# Antibody Fv design against a Rhizophagus HMG box domain-containing protein

Target sequence (residues cited without a prefix): MNIGQEVQMLQQEVANGPPLFPPPHTNAVELSEKFKRKDTRAKKKIDCHMLLHYFIRNQAQQEYRKCVINKVVRELWKTTTRNNKLAYNNLCNQINSIINQ

Starting Fv (heavy chain H: and light chain L:, each numbered sequentially): VH: EVQLVESGGGLVQPGGSLRLSCAASGFTLGDYIMNWVRQAPGKGLEWVSWIKTKSGKKYYADSVKGRFTISRDNAKNSLSLQMNSLRDEDTAVYYCARDDERFPYVDFDVWGQGTTVTVSS VL: DIQMTQSPSSVSASVGDRVTITCRASQGIDDLLAWYQQKPGKAPKFLIYAASKLESGVPSRFSGSGSGTDFTLTISSLQPEDFATYYCLQAYNNSPTFGGGTKVEIK

Folding the sequences together gives this model.
């Protein structure tokens, strides 16, 4: 399956699946546990694209390539509302506050 | 401590077979996309194979398709590379490396020290 | 497969020099390009992800740019510890490929 066909498959899955806007999970403590690294080195801050990527990957019924998920993330982010972007930004800030303690 | 340790390298004749192993510690190997990367003497890095987490699908560079098989044993927390029909050009240091699936970009963040395979008459 | 053409194959430079290394992909790969540093006898060290984002602990003299097919790694002021070989890696599809490498030698 080429990348274009895989993107179309994921786009249809996302359109028919649970909503991604507003964020489907909002418990920052629980989400921070998904992004903690066991080696304890300070790592990359989570941005909104990474969080949306995580939710899509978590809801997906099959494994998709990272580039495919990224393309869908970028299209969804481009077309969503300012309020939805704000909700993701606020959640990312909360998660990062917990991870970087 | 997160660590990868390769083993099983050695001298083998053309046409022969060899199995490499990579032992993981400090993390669950099955939660990561696991890779083999090789480097021929004096040459650059060449990606060889990876195994995906969810699907367990296996992918190979064209140079090794049909001859090499990647596999993992979750009970032993280890990765393997079965190499058949070996050729002179397969001579290299073989590294295992992990890709952290939590990030949307490829991130080979942990590498082993490598094991050397020499294919020679 | 996506081919990565890396240039130059080697460069000889003095401490303090600006060094520029390029990678060209045979097709568009968005920003799914990483840069690695490798010193002799060692495994590669991760420097840059997403074409331009520095990994934690990487000195700020390193920077990456580009998207699509043309990518650049820049060392703004070369230090003695930067003697190494540098590789780009694309992971756009299920067959990641490295560039051929650029050996940076300190004069």
């Amino acid at each position: 399956m080429n990348i274009g066909q895989e993107v179309q498959m994921l786009q249809q899955e996302v359109a028919n699946g649970p909503p991604l806007f507003p964020p489907p999970h909002t418990n920052a403590v629980e989400l921070s546990e998904k992004f903690k690294r066991k080696d304890t080195r300070a790592k990359k801050k989570i941005d909104c694209h990474m969080l949306l990527h995580y939710f899509i990957r978590n809801q997906a019924q099959q494994e998709y390539r990272k580039c495919v998920i990224n393309k869908v993330v970028r299209e969804l982010w481009k077309t969503t509302t300012r309020n939805n972007k704000l909700a993701y930004n606020n959640l990312c800030n909360q998660i990062n506050s917990i991870i970087n303690q | 401590e997160v660590q990868l340790v390769e083993s099983g390298g050695g001298l083998v004749q053309p046409g022969g077979s060899l199995r490499l192993s990579c032992a993981a510690s400090g993390f669950t190997l099955g939660d990561y996309i696991m890779n083999w990367v090789r480097q021929a003497p004096g040459k650059g890095l060449e990606w060889v194979s990876w195994i995906k987490t969810k699907s367990g699908k296996k992918y190979y560079a064209d140079s090794v398709k049909g001859r090499f098989t990647i596999s993992r044993d979750n009970a032993k927390n280890s990765l393997s590379l079965q190499m058949n029909s070996l050729r002179d050009e397969d001579t290299a240091v073989y590294y295992c490396a992990r890709d952290d699936e939590r990030f949307p970009y490829v991130d080979f963040d942990v590498w082993g020290q490598g094991t050397t395979v020499t294919v020679s008459s | 497969d996506i081919q990565m053409t890396q240039s130059p194959s080697s460069v000889s430079a003095s401490v303090g020099d600006r060094v520029t290394i390029t990678c060209r992909a045979s097709q568009g790969i968005d920003d799914l390009l990483a840069w690695y540093q490798q010193k002799p006898g060692k495994a590669p060290k991760f420097l840059i992800y997403a074409a331009s984002k520095l990994e934690s602990g990487v000195p700020s003299r390193f920077s990456g740019s580009g998207s699509g097919t043309d990518f650049t790694l820049t060392i703004s002021s070369l230090q003695p510890e930067d003697f190494a070989t540098y590789y780009c890696l694309q992971a756009y599809n299920n067959s990641p490929t490295f560039g051929g490498g650029t050996k940076v030698e300190i004069k």

All structures and binding outcomes here are computational predictions, and none has been measured.

## The heavy-chain loops near Met50 and Glu63

Variant 1 changes H:Arg98 to Ala and H:Val106 to Lys in the starting Fv, the first template. The arginine sits near the target's like-charged Arg37, and the valine grazes Lys66. Predicted binding is weaker. H:Ala98 makes no steady contact, while H:Lys106 lies near Lys44, so one repulsion may simply replace another.

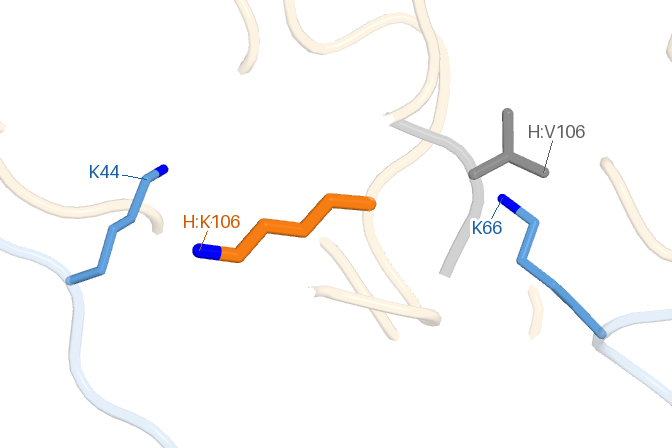
H:Val106 to Lys near Lys44 and Lys66, with the old side chain gray, the new one orange and target residues blue. Each close-up shows one of several predicted models, with close polar atoms joined by dashes; only those that persist from model to model count as bonds in the text.

Variant 2 pairs H:Ser55 to Asn with H:Pro104 to Gln. The serine hydrogen-bonds to Glu63, and the proline rests against Met50 and His53. The pair is expected to reduce affinity. H:Asn55 keeps the bond and H:Gln104 extends its packing to His49 and Asn70, but H:Lys54 loses its bonds to the target backbone. Proline's rigidity may matter more than added contact.

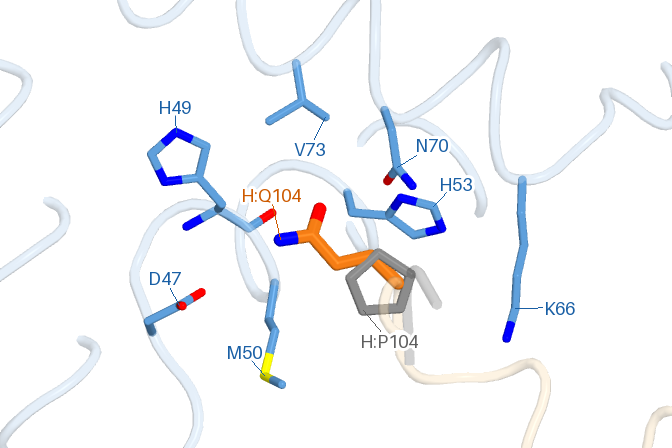
H:Pro104 to Gln among His49, Met50, His53 and Asn70.

Variant 3 carries H:Leu29 to Phe and H:Lys54 to Arg. The leucine has no steady target contact, while the lysine bonds to the backbone of Arg57 and Ala60. Predicted binding is stronger, and this becomes the template. The contacts do not explain why: H:Phe29 stays off the target, and H:Arg54 keeps the same bonds while approaching Arg57's positive charge.

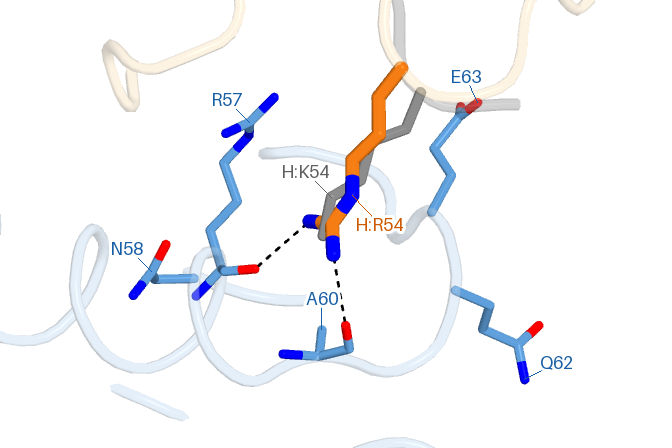
H:Lys54 to Arg beside Arg57, Ala60 and Glu63.

Variant 4 introduces H:Phe103 to Arg and L:Asp30 to Glu. The ring lies against Lys44 and Met50, and the aspartate forms salt bridges with Lys71 and Arg74. Affinity is expected to fall sharply. L:Glu30 keeps both bridges, whereas H:Arg103 retains Met50 but leaves Lys44. A cation probably suits this lysine-flanked spot poorly, though neither mutation is tested alone.

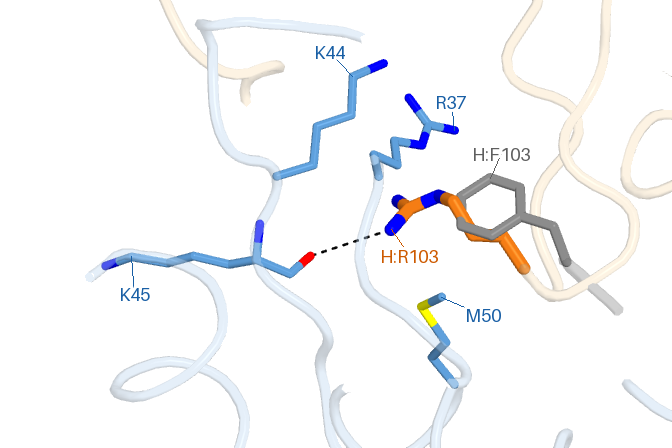
H:Phe103 to Arg with Arg37, Lys44, Lys45 and Met50.

## The light chain near Lys44 and Arg74

Variant 5 combines H:Thr28 to Trp, L:Lys53 to Met and L:Glu55 to Gln. The threonine has no steady partner, the lysine brushes Asp47, and the glutamate forms a salt bridge with Lys44. Predicted binding is much weaker. H:Trp28 reaches Arg37, but L:Met53 holds nothing and L:Gln55 only skims Lys44. The lost salt bridge is one plausible cause.

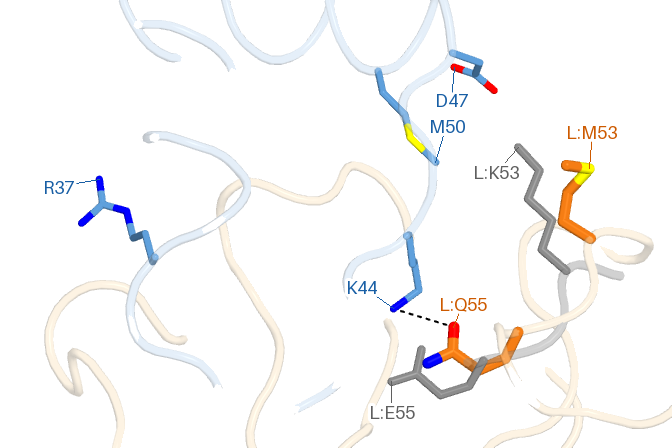
L:Glu55 to Gln and L:Lys53 to Met near Lys44 and Asp47.

Variant 6 makes H:Thr53 to Ser, L:Asp31 to Asn and L:Ser95 to Ala, all at positions without steady target contact in this template. Together they are expected to reduce affinity. L:Asn31 gains a hydrogen bond to Arg74, but L:Asp30 loses Lys71 and L:Tyr92 loses Cys67. Removing negative charge beside a basic patch may contribute.

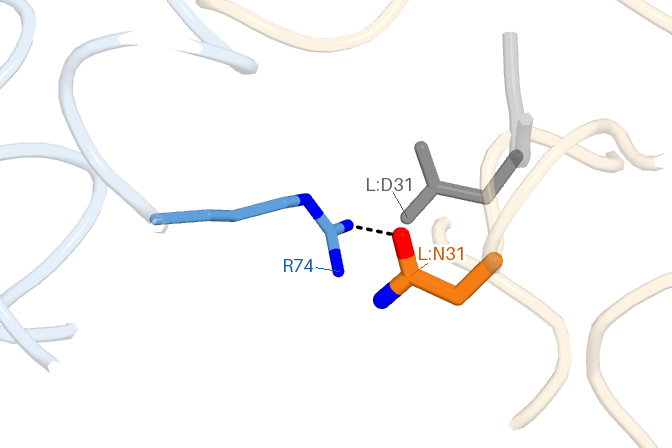
L:Asp31 to Asn beside Arg74.

In variant 7, H:Asp99 to Glu and L:Glu55 to Tyr alter the salt-bridge partners of Lys66 and Lys44, respectively. Predicted binding weakens. H:Glu99 preserves its bridge, while L:Tyr55 lies against Lys44 with no charge to offer, which suggests the cost arises there.

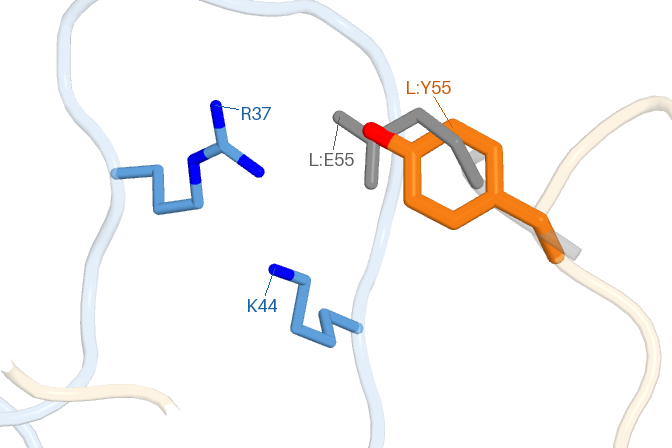
L:Glu55 to Tyr with Arg37 and Lys44.

Variant 8 isolates L:Glu55 to Tyr, again replacing the partner of Lys44. This alone is expected to reduce affinity, so variant 3 remains the template. The ring now settles on Ala42. As with glutamine, a neutral side chain appears to be a poor substitute for the acid.

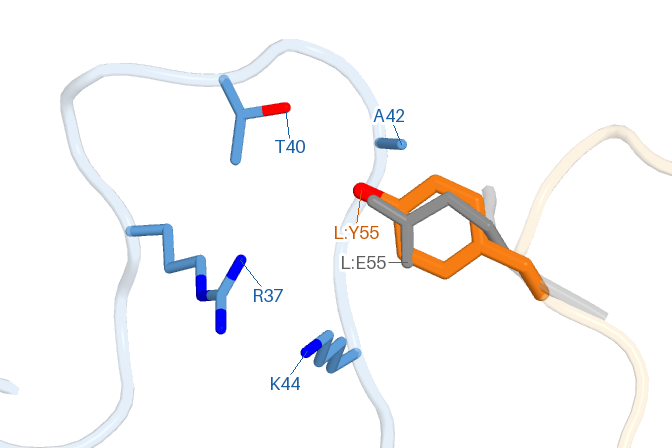
L:Glu55 to Tyr near Thr40, Ala42 and Lys44.

## The loops around Glu63 and Arg65

Variant 9 changes L:Asn94 to Tyr in CDR-L3, where the asparagine rests on Arg65. The mutation is expected to enhance affinity and joins the template. The pose shifts, and the tyrosine packs against Asn2, Ile3, Arg65 and Cys67 while hydrogen-bonding to Glu6 and Arg65. Its large, hydroxyl-tipped ring probably helps by spanning the target's N-terminus and the Arg65 region.

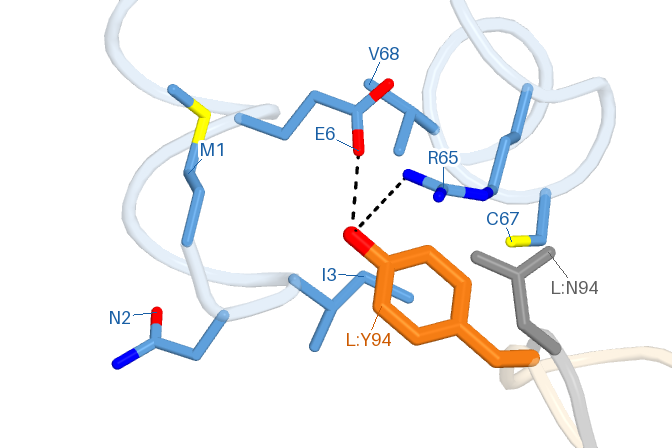
L:Asn94 to Tyr among Asn2, Ile3, Glu6, Arg65 and Cys67, with the old binder laid onto the new pose.

Variant 10 brings H:Gly26 to His, H:Lys57 to Gly and L:Lys53 to Asn. Beforehand, H:Gly26 grazes Asp39, H:Lys57 sits near Arg65, and L:Lys53 leans on Asp47. Predicted binding is stronger, and all three carry forward. None of the new residues has a steady target contact, but H:Ile33 and H:Lys52 now pack against Arg65. Relief of repulsion from H:Lys57 is a possible reason, although no variant isolates it.

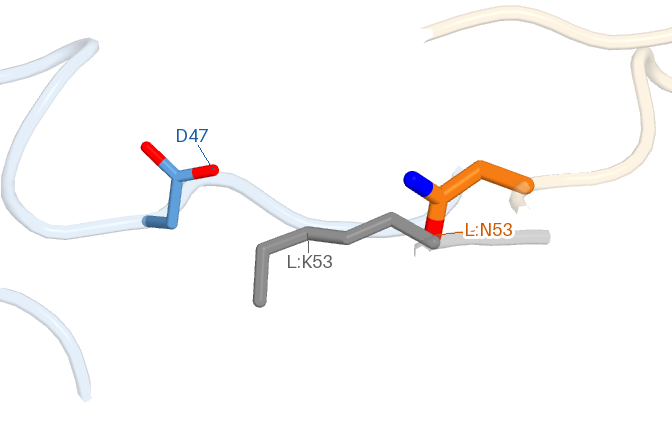
L:Lys53 to Asn beside Asp47.

Variant 11 makes two reversions, H:Arg54 to Lys and L:Tyr94 to Asn. In this template the arginine's backbone bonds to Glu63, and the tyrosine touches Ile3, Arg65, Cys67 and Val68 and bonds to Glu6. The pair is expected to reduce affinity greatly. In a shifted pose, H:Lys54 hardly reaches Glu63 and L:Asn94 keeps only Ile3 and Arg65. Asparagine seems too small for this site, though both reversions may contribute.

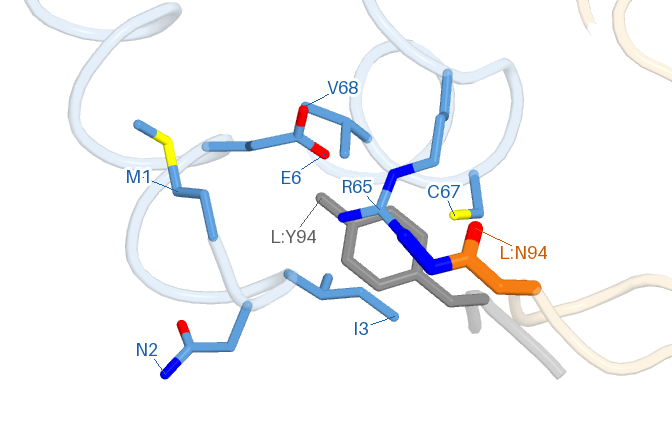
L:Tyr94 to Asn with Ile3, Glu6, Arg65, Cys67 and Val68.

Variant 12 changes H:Ser55 to Arg in CDR-H2, where the serine bonds to Glu63 through both backbone and hydroxyl. Predicted binding is weaker. Despite its complementary charge, H:Arg55 makes only glancing contact with Glu63, and H:Lys52 loses its bond to that residue's backbone. Close fit apparently counts for more than charge here.

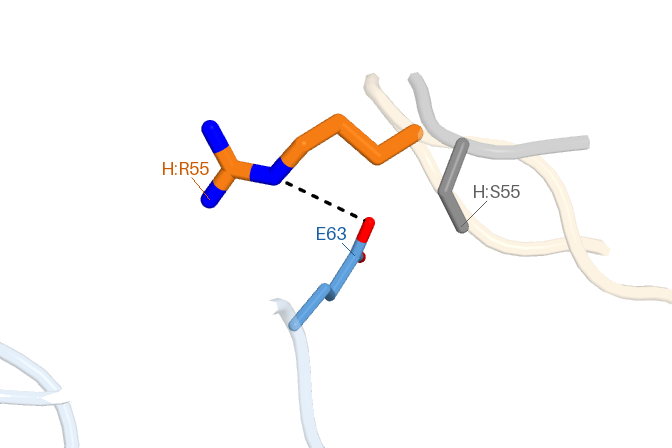
H:Ser55 to Arg beside Glu63.

Variant 13 changes H:Arg102 to Asn in CDR-H3, replacing a residue that only brushes His53 and Arg57. Predicted binding is essentially unchanged, and the template stays. H:Asn102 packs against Arg57 and hydrogen-bonds to it, but H:Ile33 loses Arg65 and H:Thr53 loses a backbone bond to Glu63. The gains and losses may cancel.

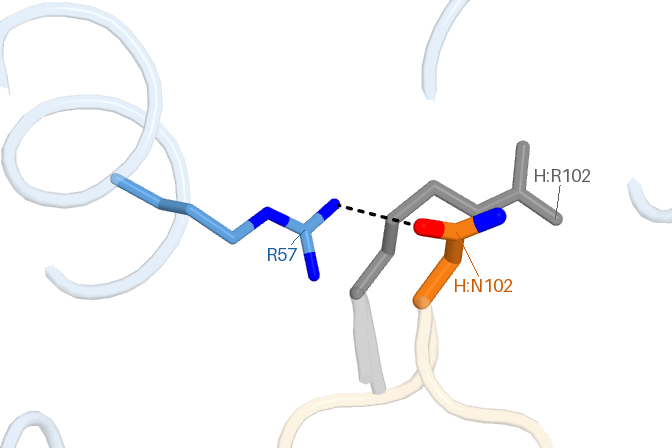
H:Arg102 to Asn beside Arg57.

Variant 14 combines H:Ile33 to Thr with L:Tyr94 to Asn. Both old residues lie against Arg65, and the tyrosine also reaches Ile3, Glu6, Cys67 and Val68. Predicted binding is far weaker. The pose moves, H:Thr33 has no steady partner, and L:Asn94 holds only Arg65. Reduced packing around that arginine is the likely cost.

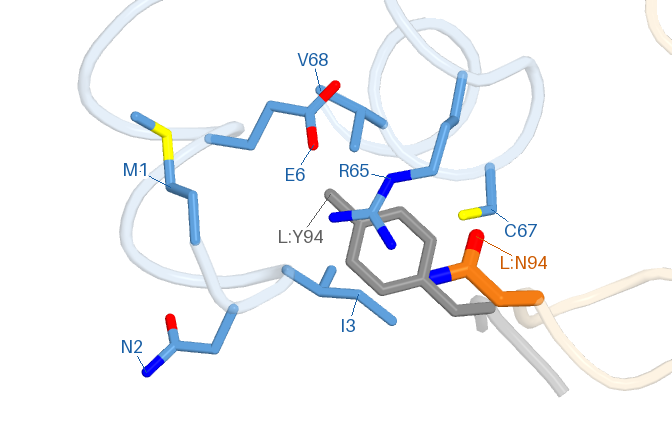
L:Tyr94 to Asn near Ile3, Glu6, Arg65 and Cys67.

Variant 15 makes L:Tyr92 to Phe and L:Tyr94 to Arg. The first tyrosine rests on Lys71 and bonds to it through its own backbone; the second fills the site between Ile3 and Arg65. A large drop in affinity is expected. L:Phe92 only grazes Cys67 and Lys71, and L:Arg94 finds no steady contact, perhaps because Arg65 repels it.

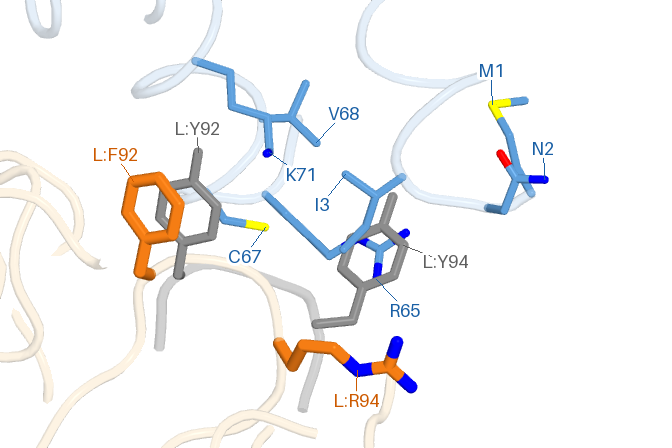
L:Tyr94 to Arg and L:Tyr92 to Phe with Ile3, Arg65, Cys67 and Lys71.

Variant 16 reverses a charge with H:Lys52 to Glu. The lysine lies against Glu63 and Arg65 and bonds to the Glu63 backbone. The mutation is expected to reduce affinity. H:Glu52 gains a salt bridge with Arg65 but sits near Glu63, to which H:Thr53 and H:Arg54 lose their backbone bonds. Repulsion probably loosens the loop's hold.

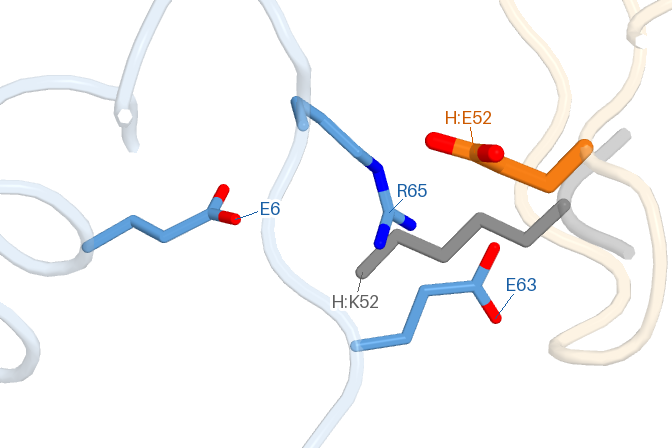
H:Lys52 to Glu with Glu6, Glu63 and Arg65.

## The whole interface

Variant 10 is the best overall, with much stronger predicted binding than the starting Fv and a confidently modelled interface. It carries H:Gly26 to His, H:Leu29 to Phe, H:Lys54 to Arg, H:Lys57 to Gly, L:Lys53 to Asn and L:Asn94 to Tyr.

Final sequence: VH: EVQLVESGGGLVQPGGSLRLSCAASHFTFGDYIMNWVRQAPGKGLEWVSWIKTRSGGKYYADSVKGRFTISRDNAKNSLSLQMNSLRDEDTAVYYCARDDERFPYVDFDVWGQGTTVTVSS VL: DIQMTQSPSSVSASVGDRVTITCRASQGIDDLLAWYQQKPGKAPKFLIYAASNLESGVPSRFSGSGSGTDFTLTISSLQPEDFATYYCLQAYNYSPTFGGGTKVEIK

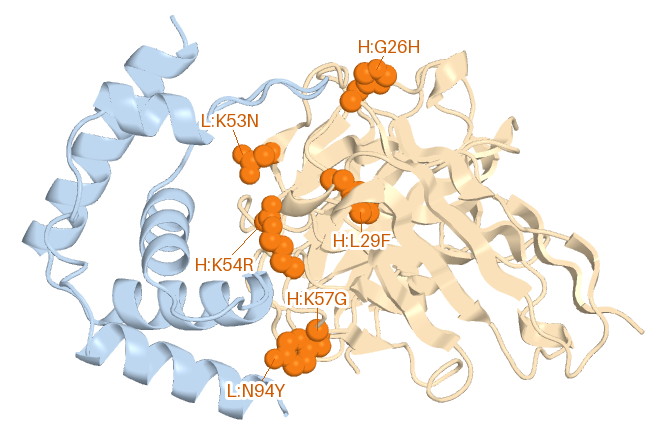
The final complex, with the target pale blue, the binder pale orange and side chains that differ from the start as orange spheres.

The predictions favor tyrosine at L:94, reaching from Ile3 and Glu6 to Arg65, Cys67 and Val68, with H:Ile33 and H:Trp50 adding packing on Arg65. Around Glu63 they favor a hydrogen-bonding CDR-H2 loop that keeps H:Lys52 and the small H:Ser55. Met50 is covered by the rings of H:Phe103, H:Pro104 and H:Tyr105.

Acids meet the target's basic residues in the final model: H:Asp99 and H:Glu101 at Arg65 and Lys66, L:Asp30 and L:Asp31 at Arg74, and H:Asp107 and L:Glu55 at Arg41, in place of their earlier partner Lys44.

Single mutations argue against tyrosine at L:55, arginine at H:55 and glutamate at H:52. Combined mutations suggest, less firmly, avoiding positive charge at H:103, H:106 and L:94. Overall, the predictions favor keeping these salt bridges and close-fitting hydrogen bonds over gaining an isolated new contact.